# Mutating a nanobody against NADPH-dependent 7-cyano-7-deazaguanine reductase

The target was NADPH-dependent 7-cyano-7-deazaguanine reductase from the FCB group.

Target sequence: MGSEENRSLVTVPNPEPDCRYTVTFRYSEFTALYPTTFEPVFATVSIRYVPGETCLETVSLKRYLGTFRNETMFYEGLVNRILDDLVSACKPREMDVTGAFTVRGGIESSVSARYLSGGSDD

Starting nanobody, numbered sequentially: EVQLVESGGGQVETGGSLRLSCQASGSTFSEYDMAWFRQRPGKEREFVATIGAKTGLATYGSSVKGRFTISRDNAKSTVYLQMNSLKPEDTAVYYCYAQKPGGESWGQGTQVTVSS

Computed backbone of the complex, before any changes:
Amino acid sequence: MGSEENRSLVTVPNPEPDCRYTVTFRYSEFTALYPTTFEPVFATVSIRYVPGETCLETVSLKRYLGTFRNETMFYEGLVNRILDDLVSACKPREMDVTGAFTVRGGIESSVSARYLSGGSDD
Amino acid sequence: EVQLVESGGGQVETGGSLRLSCQASGSTFSEYDMAWFRQRPGKEREFVATIGAKTGLATYGSSVKGRFTISRDNAKSTVYLQMNSLKPEDTAVYYCYAQKPGGESWGQGTQVTVSS
């Protein structure tokens, strides 16, 4: 079965490559498994980026985020993995990924990671 | 499957430095996101640093940012944690962690003790 293809992110050309603008996605149904306990974790994953030459295609992005449902990973690992994969796929000028995780007692825990394209794009 | 062995732990005075190493055995090391976690006495295991497989982006826990640096050498199948300006609260067992789709692995841990 094409599990690697289910993780494949599709990009489309940026329609306004000379314009600096922000694209935001919010995925409220994110779930994965916590290490050691294997209990489900639930989060809203927010992605904000300034496109370079390409933009993330929304259907593939939703499918990609859904592939974590059976993955065992700490919160920071989940957020960094998502950032690493998305930056690799669309090479944005900048990107933030935030996971807002549900906790007991009504306190939300959030983890954020940020990528900025440097002055050198090596 | 990847196996992880940490080394470089030990005893050091406050303000000192240590460099931890984690040697991976396996031909697919470059596919893994690598991370360091720690468990302080009486506490749950907590995140320290991670470094991505694809871009090498590093992310740090707030308590160690600016003092610790994670790096990787894919040719040697090794990840490092350079720990500077150590404080007594950094005393913990430090664990190497590797993750890719379909697989994860933990090391056995190495003790770091920071004396006053």
């Amino acid at each position: 079965m094409g599990s690697e293809e289910n993780r494949s992110l599709v990009t489309v050309p940026n329609p306004e490559p000379d314009c600096r603008y922000t694209v935001t996605f919010r995925y409220s149904e994110f779930t994965a498994l916590y290490p050691t306990t294997f209990e489900p974790v639930f989060a809203t994953v927010s992605i904000r980026y300034v496109p370079g030459e390409t933009c993330l295609e929304t259907v593939s992005l939703k499918r990609y985020l859904g592939t974590f449902r059976n993955e065992t990973m700490f919160y920071e690992g989940l957020v960094n993995r998502i950032l690493d994969d998305l930056v690799s796929a669309c090479k944005p000028r900048e990107m933030d990924v935030t996971g807002a995780f549900t906790v007991r007692g009504g306190i939300e825990s959030s983890v954020s990671a940020r990528y900025l394209s440097g002055g050198s794009d090596d | 499957e990847v196996q992880l062995v940490e080394s470089g732990g030990g005893q050091v005075e406050t303000g000192g430095s240590l460099r931890l190493s984690c040697q991976a055995s396996g031909s697919t090391f470059s596919e893994y996101d690598m991370a360091w976690f720690r468990q302080r006495p009486g506490k749950e295991r907590e995140f320290v640093a991670t470094i991505g497989a694809k871009t090498g982006l590093a992310t740090y826990g707030s308590s160690v940012k600016g003092r610790f640096t994670i790096s990787r050498d894919n040719a040697k199948s090794t990840v490092y944690l350079q720990m500077n300006s150590l404080k007594p609260e950094d005393t913990a067992v430090y664990y190497c962690y590797a993750q890719k789709p379909g697989g994860e692995s933990w090391g056995q841990g190495t003790q770091v003790t920071v004396s006053s």

All structures and changes in binding were predicted by computation, and none was measured.

## 1. Thr55→Glu/Leu57→Val/Lys100→Val

Following these mutations, the complex showed weaker predicted binding than the starting design, which remained the current lead. The variant could not be placed reliably. Binder Thr55 had hydrogen-bonded to target Asp84, so glutamate may have introduced repulsion, although its effect was not isolated.

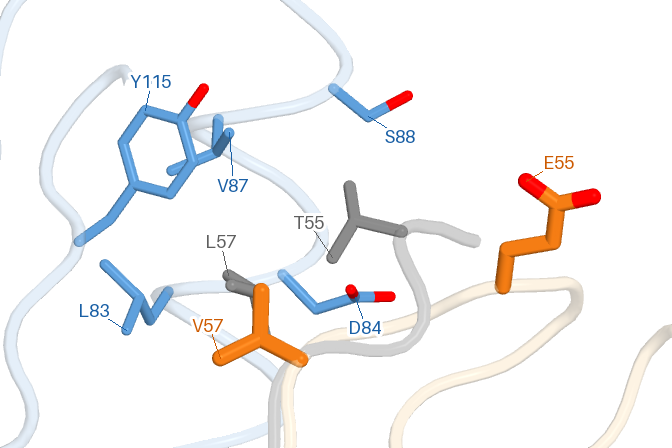
Leu57→Val and Thr55→Glu overlaid on the earlier pose, with old side chains gray, new ones orange, and target residues, including Leu83, Asp84 and Tyr115, blue. Only one of the repeated predictions is pictured each time, with dashes for its possible hydrogen bonds; the text goes by what most predictions agree on, which may be fewer bonds.

## 2. Ile51→Val/Ala53→Val/Pro101→Val

Prediction placed this variant below the current lead. Binder Ile51 and Ala53 had only grazed the target, while Pro101 had rested against target Arg7. With no dependable structure for the variant, the contacts left the loss unexplained.

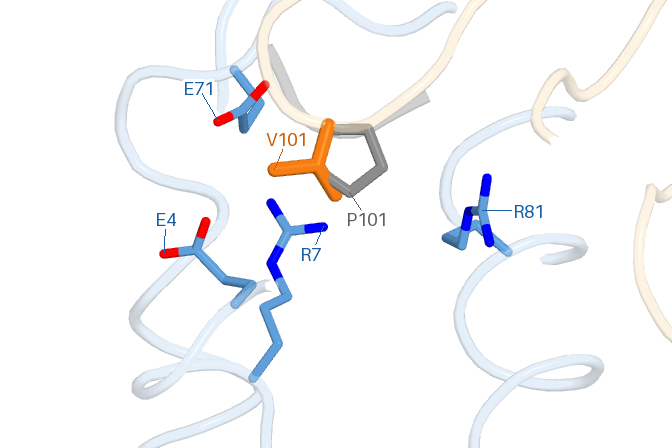
Pro101→Val with target Glu4, Arg7, Glu71 and Arg81.

## 3. Asp33→Tyr/Gly56→Ser/Tyr97→Ser

This variant was expected to bind more weakly than the current lead. Its position on the target was uncertain. Removing the salt bridge from binder Asp33 to target Arg81 might have contributed, as might tyrosine's bulk or either serine.

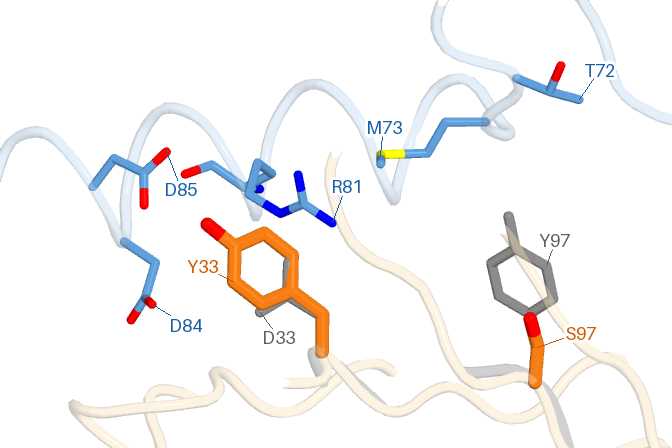
Asp33→Tyr and Tyr97→Ser overlaid on the earlier pose, with target Thr72, Met73 and Arg81.

## 4. Leu57→Ile

With Leu57→Ile, predicted binding was stronger, and the variant became the current lead. This CDR2 residue kept its contacts with target Leu83 and Tyr115, reached target Val87, and gained a backbone hydrogen bond to target Asn80. Branching closer to the backbone apparently suited this hydrophobic patch, without any change in size.

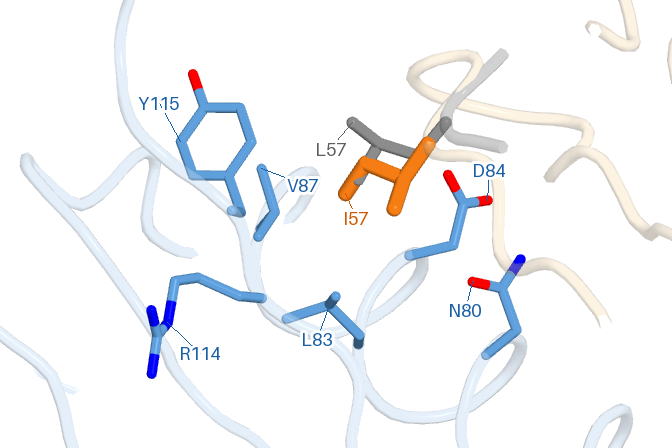
Leu57→Ile with target Asn80, Leu83, Val87 and Tyr115.

## 5. Ala53→Pro

Carrying Ala53→Pro, the binder was predicted to attach more firmly, and the mutation was kept. Proline only brushed target Arg81 and Asp84, so it may have acted by stiffening CDR2. Elsewhere, an unfavorable approach between binder Asp33 and target Asp84 disappeared, although so did a backbone hydrogen bond from binder Gln99 to target Arg81.

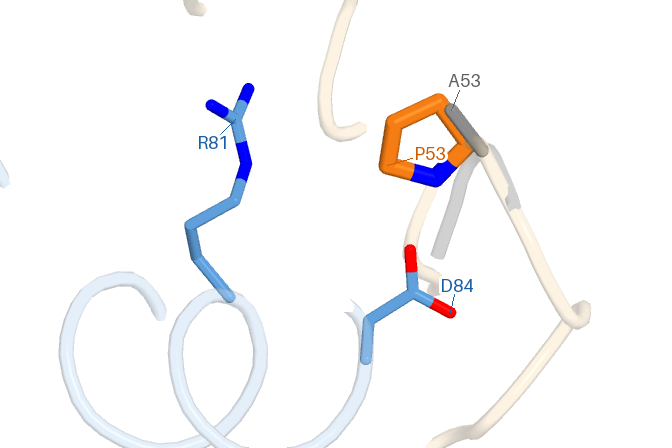
Ala53→Pro with target Arg81 and Asp84.

## 6. Asp33→Leu/Thr59→Leu/Pro101→Phe

These mutations boosted predicted affinity, and all were carried forward. In CDR1, Leu33 gave up the salt bridge to target Arg81 but lay against target Gly77, Asn80 and Arg81. In CDR2, Leu59 lost a hydrogen bond to target Asn80 while extending its packing to target Glu76 and Ala113. In CDR3, Phe101 added target Arg7, Phe68 and Arg81 to proline's contact with Glu71.

Broader packing plausibly outweighed the lost polar bonds, but no single mutation could be credited.

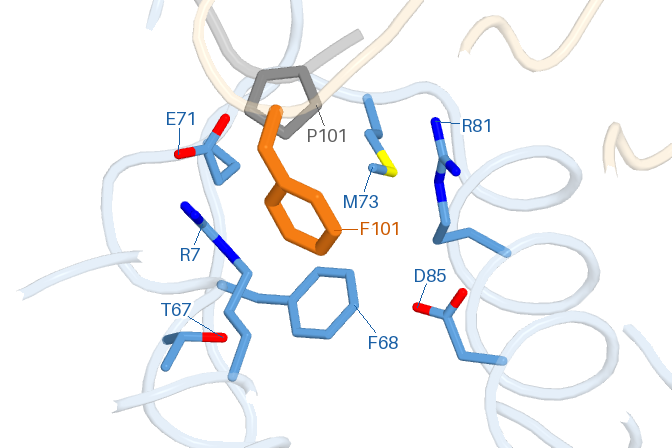
Pro101→Phe with target Arg7, Phe68, Glu71 and Arg81.

## 7. Leu33→Arg/Gly56→Asp/Ile57→Ser

Following these mutations, modelled binding was severely impaired. No reliable arrangement emerged, but the current lead suggested possible causes: binder Arg33 would meet a like charge in target Arg81, binder Asp56 would meet one in target Asp84, and serine would strip hydrophobic bulk from position 57.

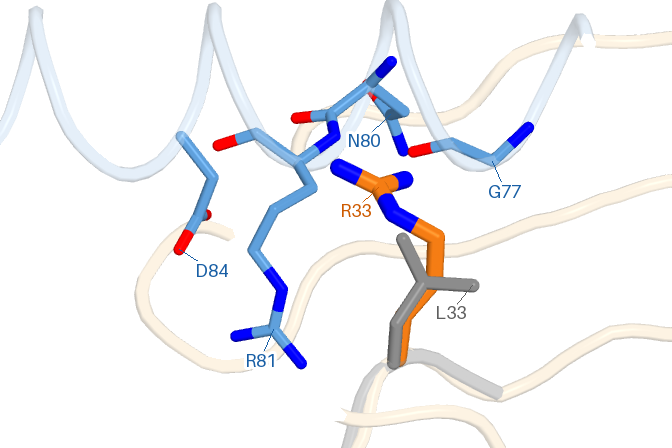
Leu33→Arg overlaid on the earlier pose, with target Gly77, Asn80 and Arg81.

## 8. Gly52→Asp/Ile57→Thr/Phe101→Lys

Computation placed this variant far below the current lead and gave no trustworthy structure. Binder Asp52 would sit near target Asp84, and binder Lys101 near target Arg7 and Arg81. Repulsion at either site, or poorer packing by threonine, could have been responsible.

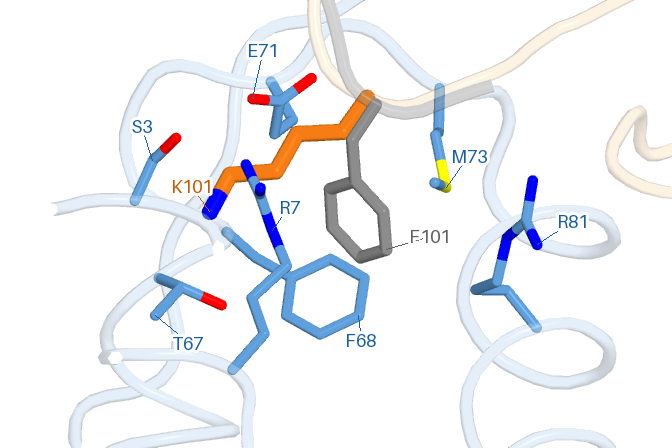
Phe101→Lys overlaid on the earlier pose, with target Arg7, Phe68, Glu71 and Arg81.

## 9. Leu33→Trp/Pro53→Tyr/Lys100→Ala

This variant was expected to bind much more weakly than the current lead. New hydrogen bonds nevertheless formed, including binder Trp33 to target Asn80 and the binder Tyr53 backbone to target Asp84. Meanwhile, binder Glu31 lost its backbone bond to target Arg81, and binder Leu59 its packing against target Asn80. The large rings may have displaced their neighbors.

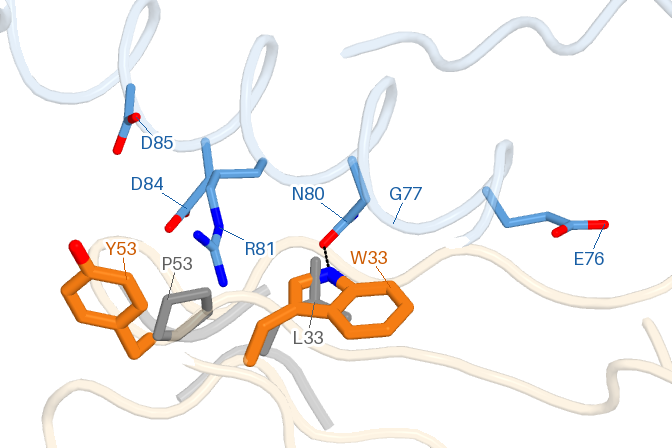
Leu33→Trp and Pro53→Tyr with target Gly77, Asn80, Arg81 and Asp84.

## 10. Leu59→His

In the Leu59→His variant, predicted binding was weaker than in the current lead. On the target, histidine kept contact with Glu76, reached Val111 and hydrogen-bonded to the Ser112 backbone, but left Asn80 and Ala113. Binder Ile57 also lost its backbone bond to target Asn80, suggesting that the fit there mattered more than the new strand contacts.

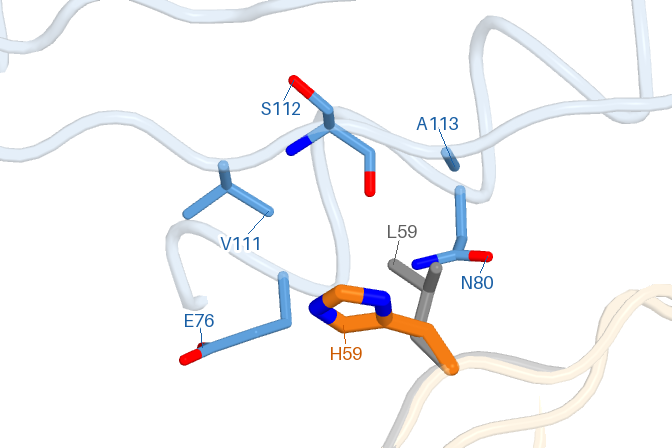
Leu59→His with target Glu76, Asn80, Val111, Ser112 and Ala113.

## 11. Phe101→Asn

Carrying Phe101→Asn, the binder was predicted to attach about as firmly, and the current lead kept phenylalanine. Asparagine retained only the contact with target Arg7. However, binder Gln99 gained hydrogen bonds to target Glu71 and Arg81, and binder Leu33 reached target Met73. The ring seemed dispensable, perhaps because these contacts compensated.

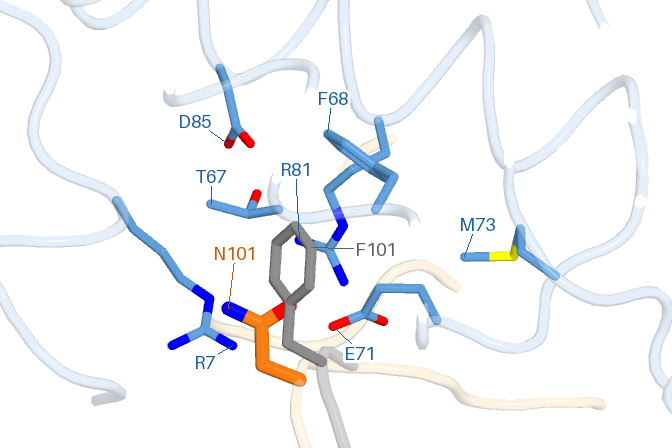
Phe101→Asn with target Arg7, Phe68, Glu71 and Arg81.

## 12. Gly56→Phe/Tyr97→Lys/Glu104→Phe

These mutations raised predicted affinity, and the variant became the current lead. In CDR3, Tyr97 had only skimmed the target, whereas Lys97 lay against target Phe74, a pairing that can offer hydrocarbon packing or cation–π attraction. Binder Phe56 and Phe104 made only glancing contact with target Asp84 and Thr72, respectively. Lysine supplied the clearest new contact, but its contribution was not isolated.

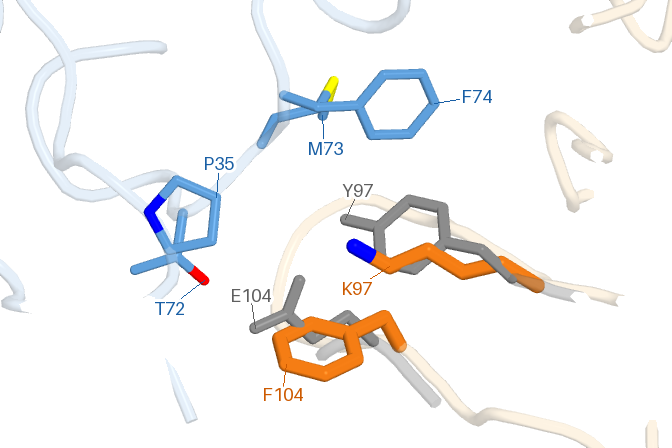
Tyr97→Lys and Glu104→Phe with target Pro35, Thr72, Met73 and Phe74.

## 13. Lys100→Gly

Following Lys100→Gly, modelled binding was essentially unchanged, and the mutation was not kept. Both residues made only marginal contact with target Glu71, Met73 and Arg81, so this CDR3 side chain probably contributed little. New packing by binder Gln99 and Phe104 brought no evident net benefit.

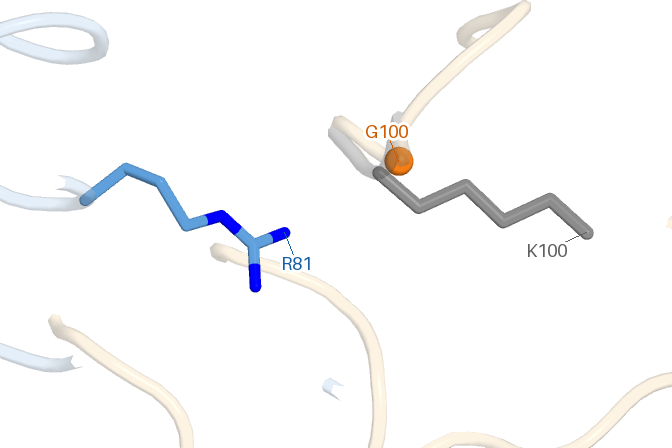
Lys100→Gly with target Arg81.

## 14. Lys54→Arg

Prediction placed Lys54→Arg about level with the current lead, so lysine stayed. Arginine preserved this CDR2 position's salt bridge to target Asp85, added another to Asp84 and hydrogen-bonded to Ser88 on the same helix. It also approached the positive target Arg81, which may have offset those gains.

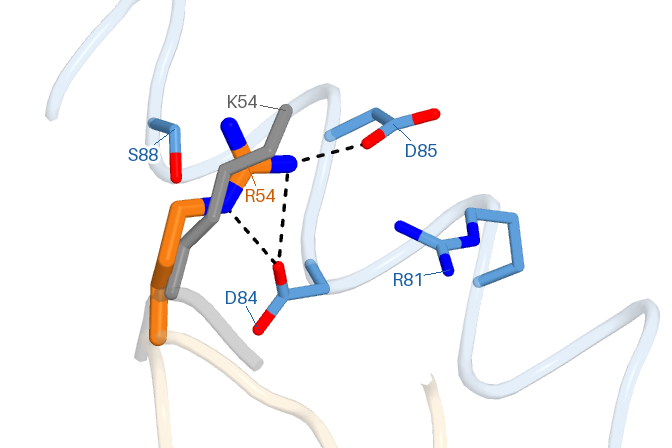
Lys54→Arg with target Arg81, Asp84, Asp85 and Ser88.

## 15. Gly52→Glu

The Gly52→Glu variant was expected to bind far more weakly than the current lead. Its binding geometry was unresolved. Glycine had sat beside target Asn80 and Asp84, where glutamate would probably crowd the helix and repel the aspartate. That reading also fitted variant 8, which carried aspartate here.

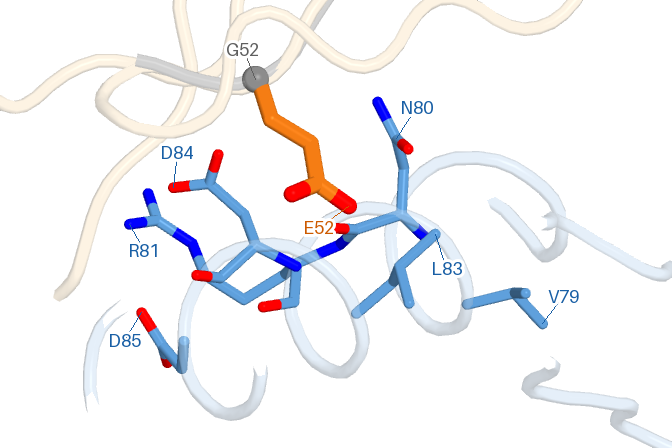
Gly52→Glu overlaid on the earlier pose, with target Asn80 and Asp84.

## 16. Pro53→Val

In the Pro53→Val variant, predicted binding was much weaker than in the current lead. A backbone hydrogen bond replaced proline's packing against target Asp84. Binder Lys54 lost its salt bridge to target Asp85 and its contact with target Ser88, while binder Glu31 lost its backbone bond to target Arg81. Proline probably supported a loop shape that branched valine disturbed.

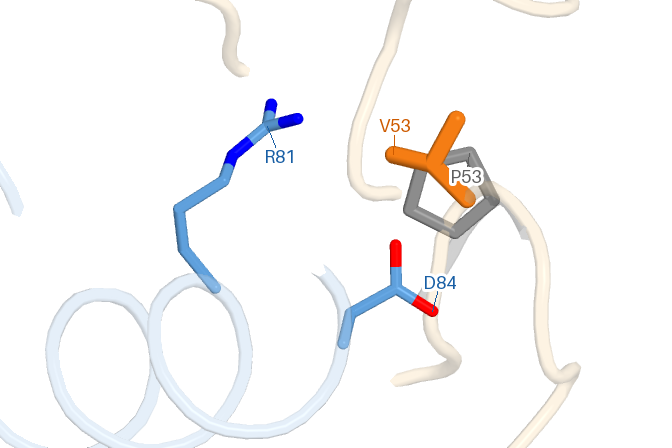
Pro53→Val with target Arg81 and Asp84.

## 17. Thr55→Arg/Ile57→Tyr/Gln99→Leu

Carrying these mutations, the binder was predicted to attach far less firmly, and its placement was unreliable. Binder Thr55 had hydrogen-bonded to target Asp84, and binder Gln99 to the backbone of target Thr72. Losing either bond could have hurt, as could forcing tyrosine against target Leu83 and Tyr115.

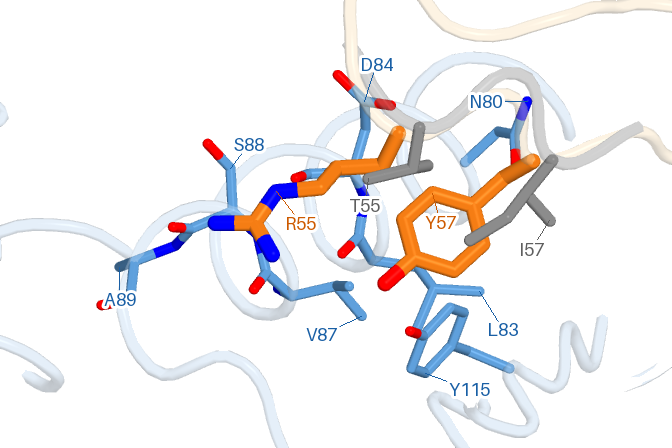
Ile57→Tyr and Thr55→Arg overlaid on the earlier pose, with target Leu83, Asp84, Val87 and Tyr115.

## 18. Ile57→Met

The Ile57→Met mutation severely compromised predicted affinity and was not kept. No credible structure showed what replaced isoleucine's contacts with target Asn80, Leu83 and Tyr115. Methionine is also hydrophobic, but longer, unbranched and more flexible, so this site appeared to select for shape.

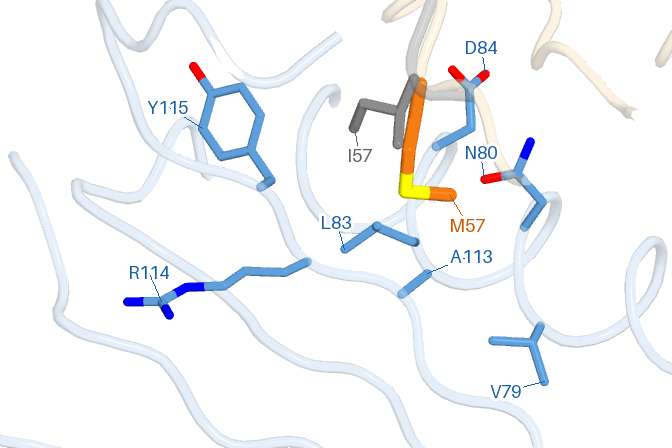
Ile57→Met overlaid on the earlier pose, with target Asn80, Leu83 and Tyr115.

## The final design and what the target favored

Variant 12 was the best overall, with far better predicted binding than the start and a confidently modelled interface. It carried Asp33→Leu/Ala53→Pro/Gly56→Phe/Leu57→Ile/Thr59→Leu/Tyr97→Lys/Pro101→Phe/Glu104→Phe.

Final sequence: EVQLVESGGGQVETGGSLRLSCQASGSTFSEYLMAWFRQRPGKEREFVATIGPKTFIALYGSSVKGRFTISRDNAKSTVYLQMNSLKPEDTAVYYCKAQKFGGFSWGQGTQVTVSS

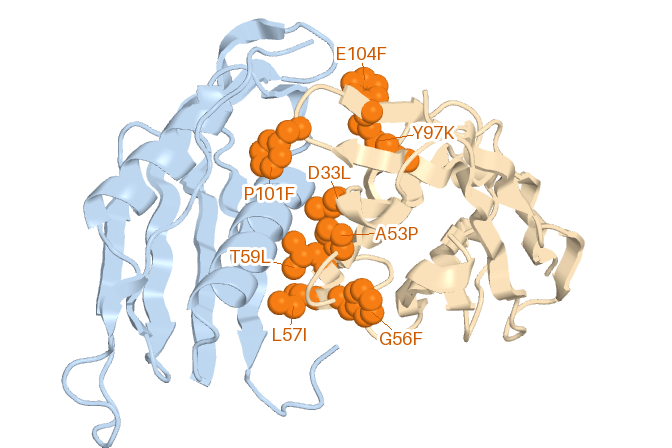
The final complex, with the target pale blue, the binder pale orange and side chains that differ from the start as orange spheres.

The predictions favored a CDR2 closely fitted to the target helix spanning Asn80 to Ser88. On the binder, that meant glycine at 52, proline at 53, isoleucine at 57 and leucine over histidine at 59. Either lysine or arginine at 54 paired with target Asp85, while Thr55, changed only in combinations, hydrogen-bonded to target Asp84.

Beyond CDR2, the favored design set binder Leu33 against target Gly77, Asn80 and Arg81, and surrounded target Phe74 with binder residues including Phe37, Phe47 and Lys97. Binder Gln99 supplied hydrogen bonds, while positions 100 and 101 tolerated smaller side chains.

The predictions argued against glutamate at binder position 52, valine at 53 and methionine at 57. Less directly, they disfavored other acidic residues near target Asp84, arginine or large rings at binder position 33, and small or aromatic replacements at 57. Extra hydrogen bonds brought no predicted gain when neighboring contacts in CDR2 were lost.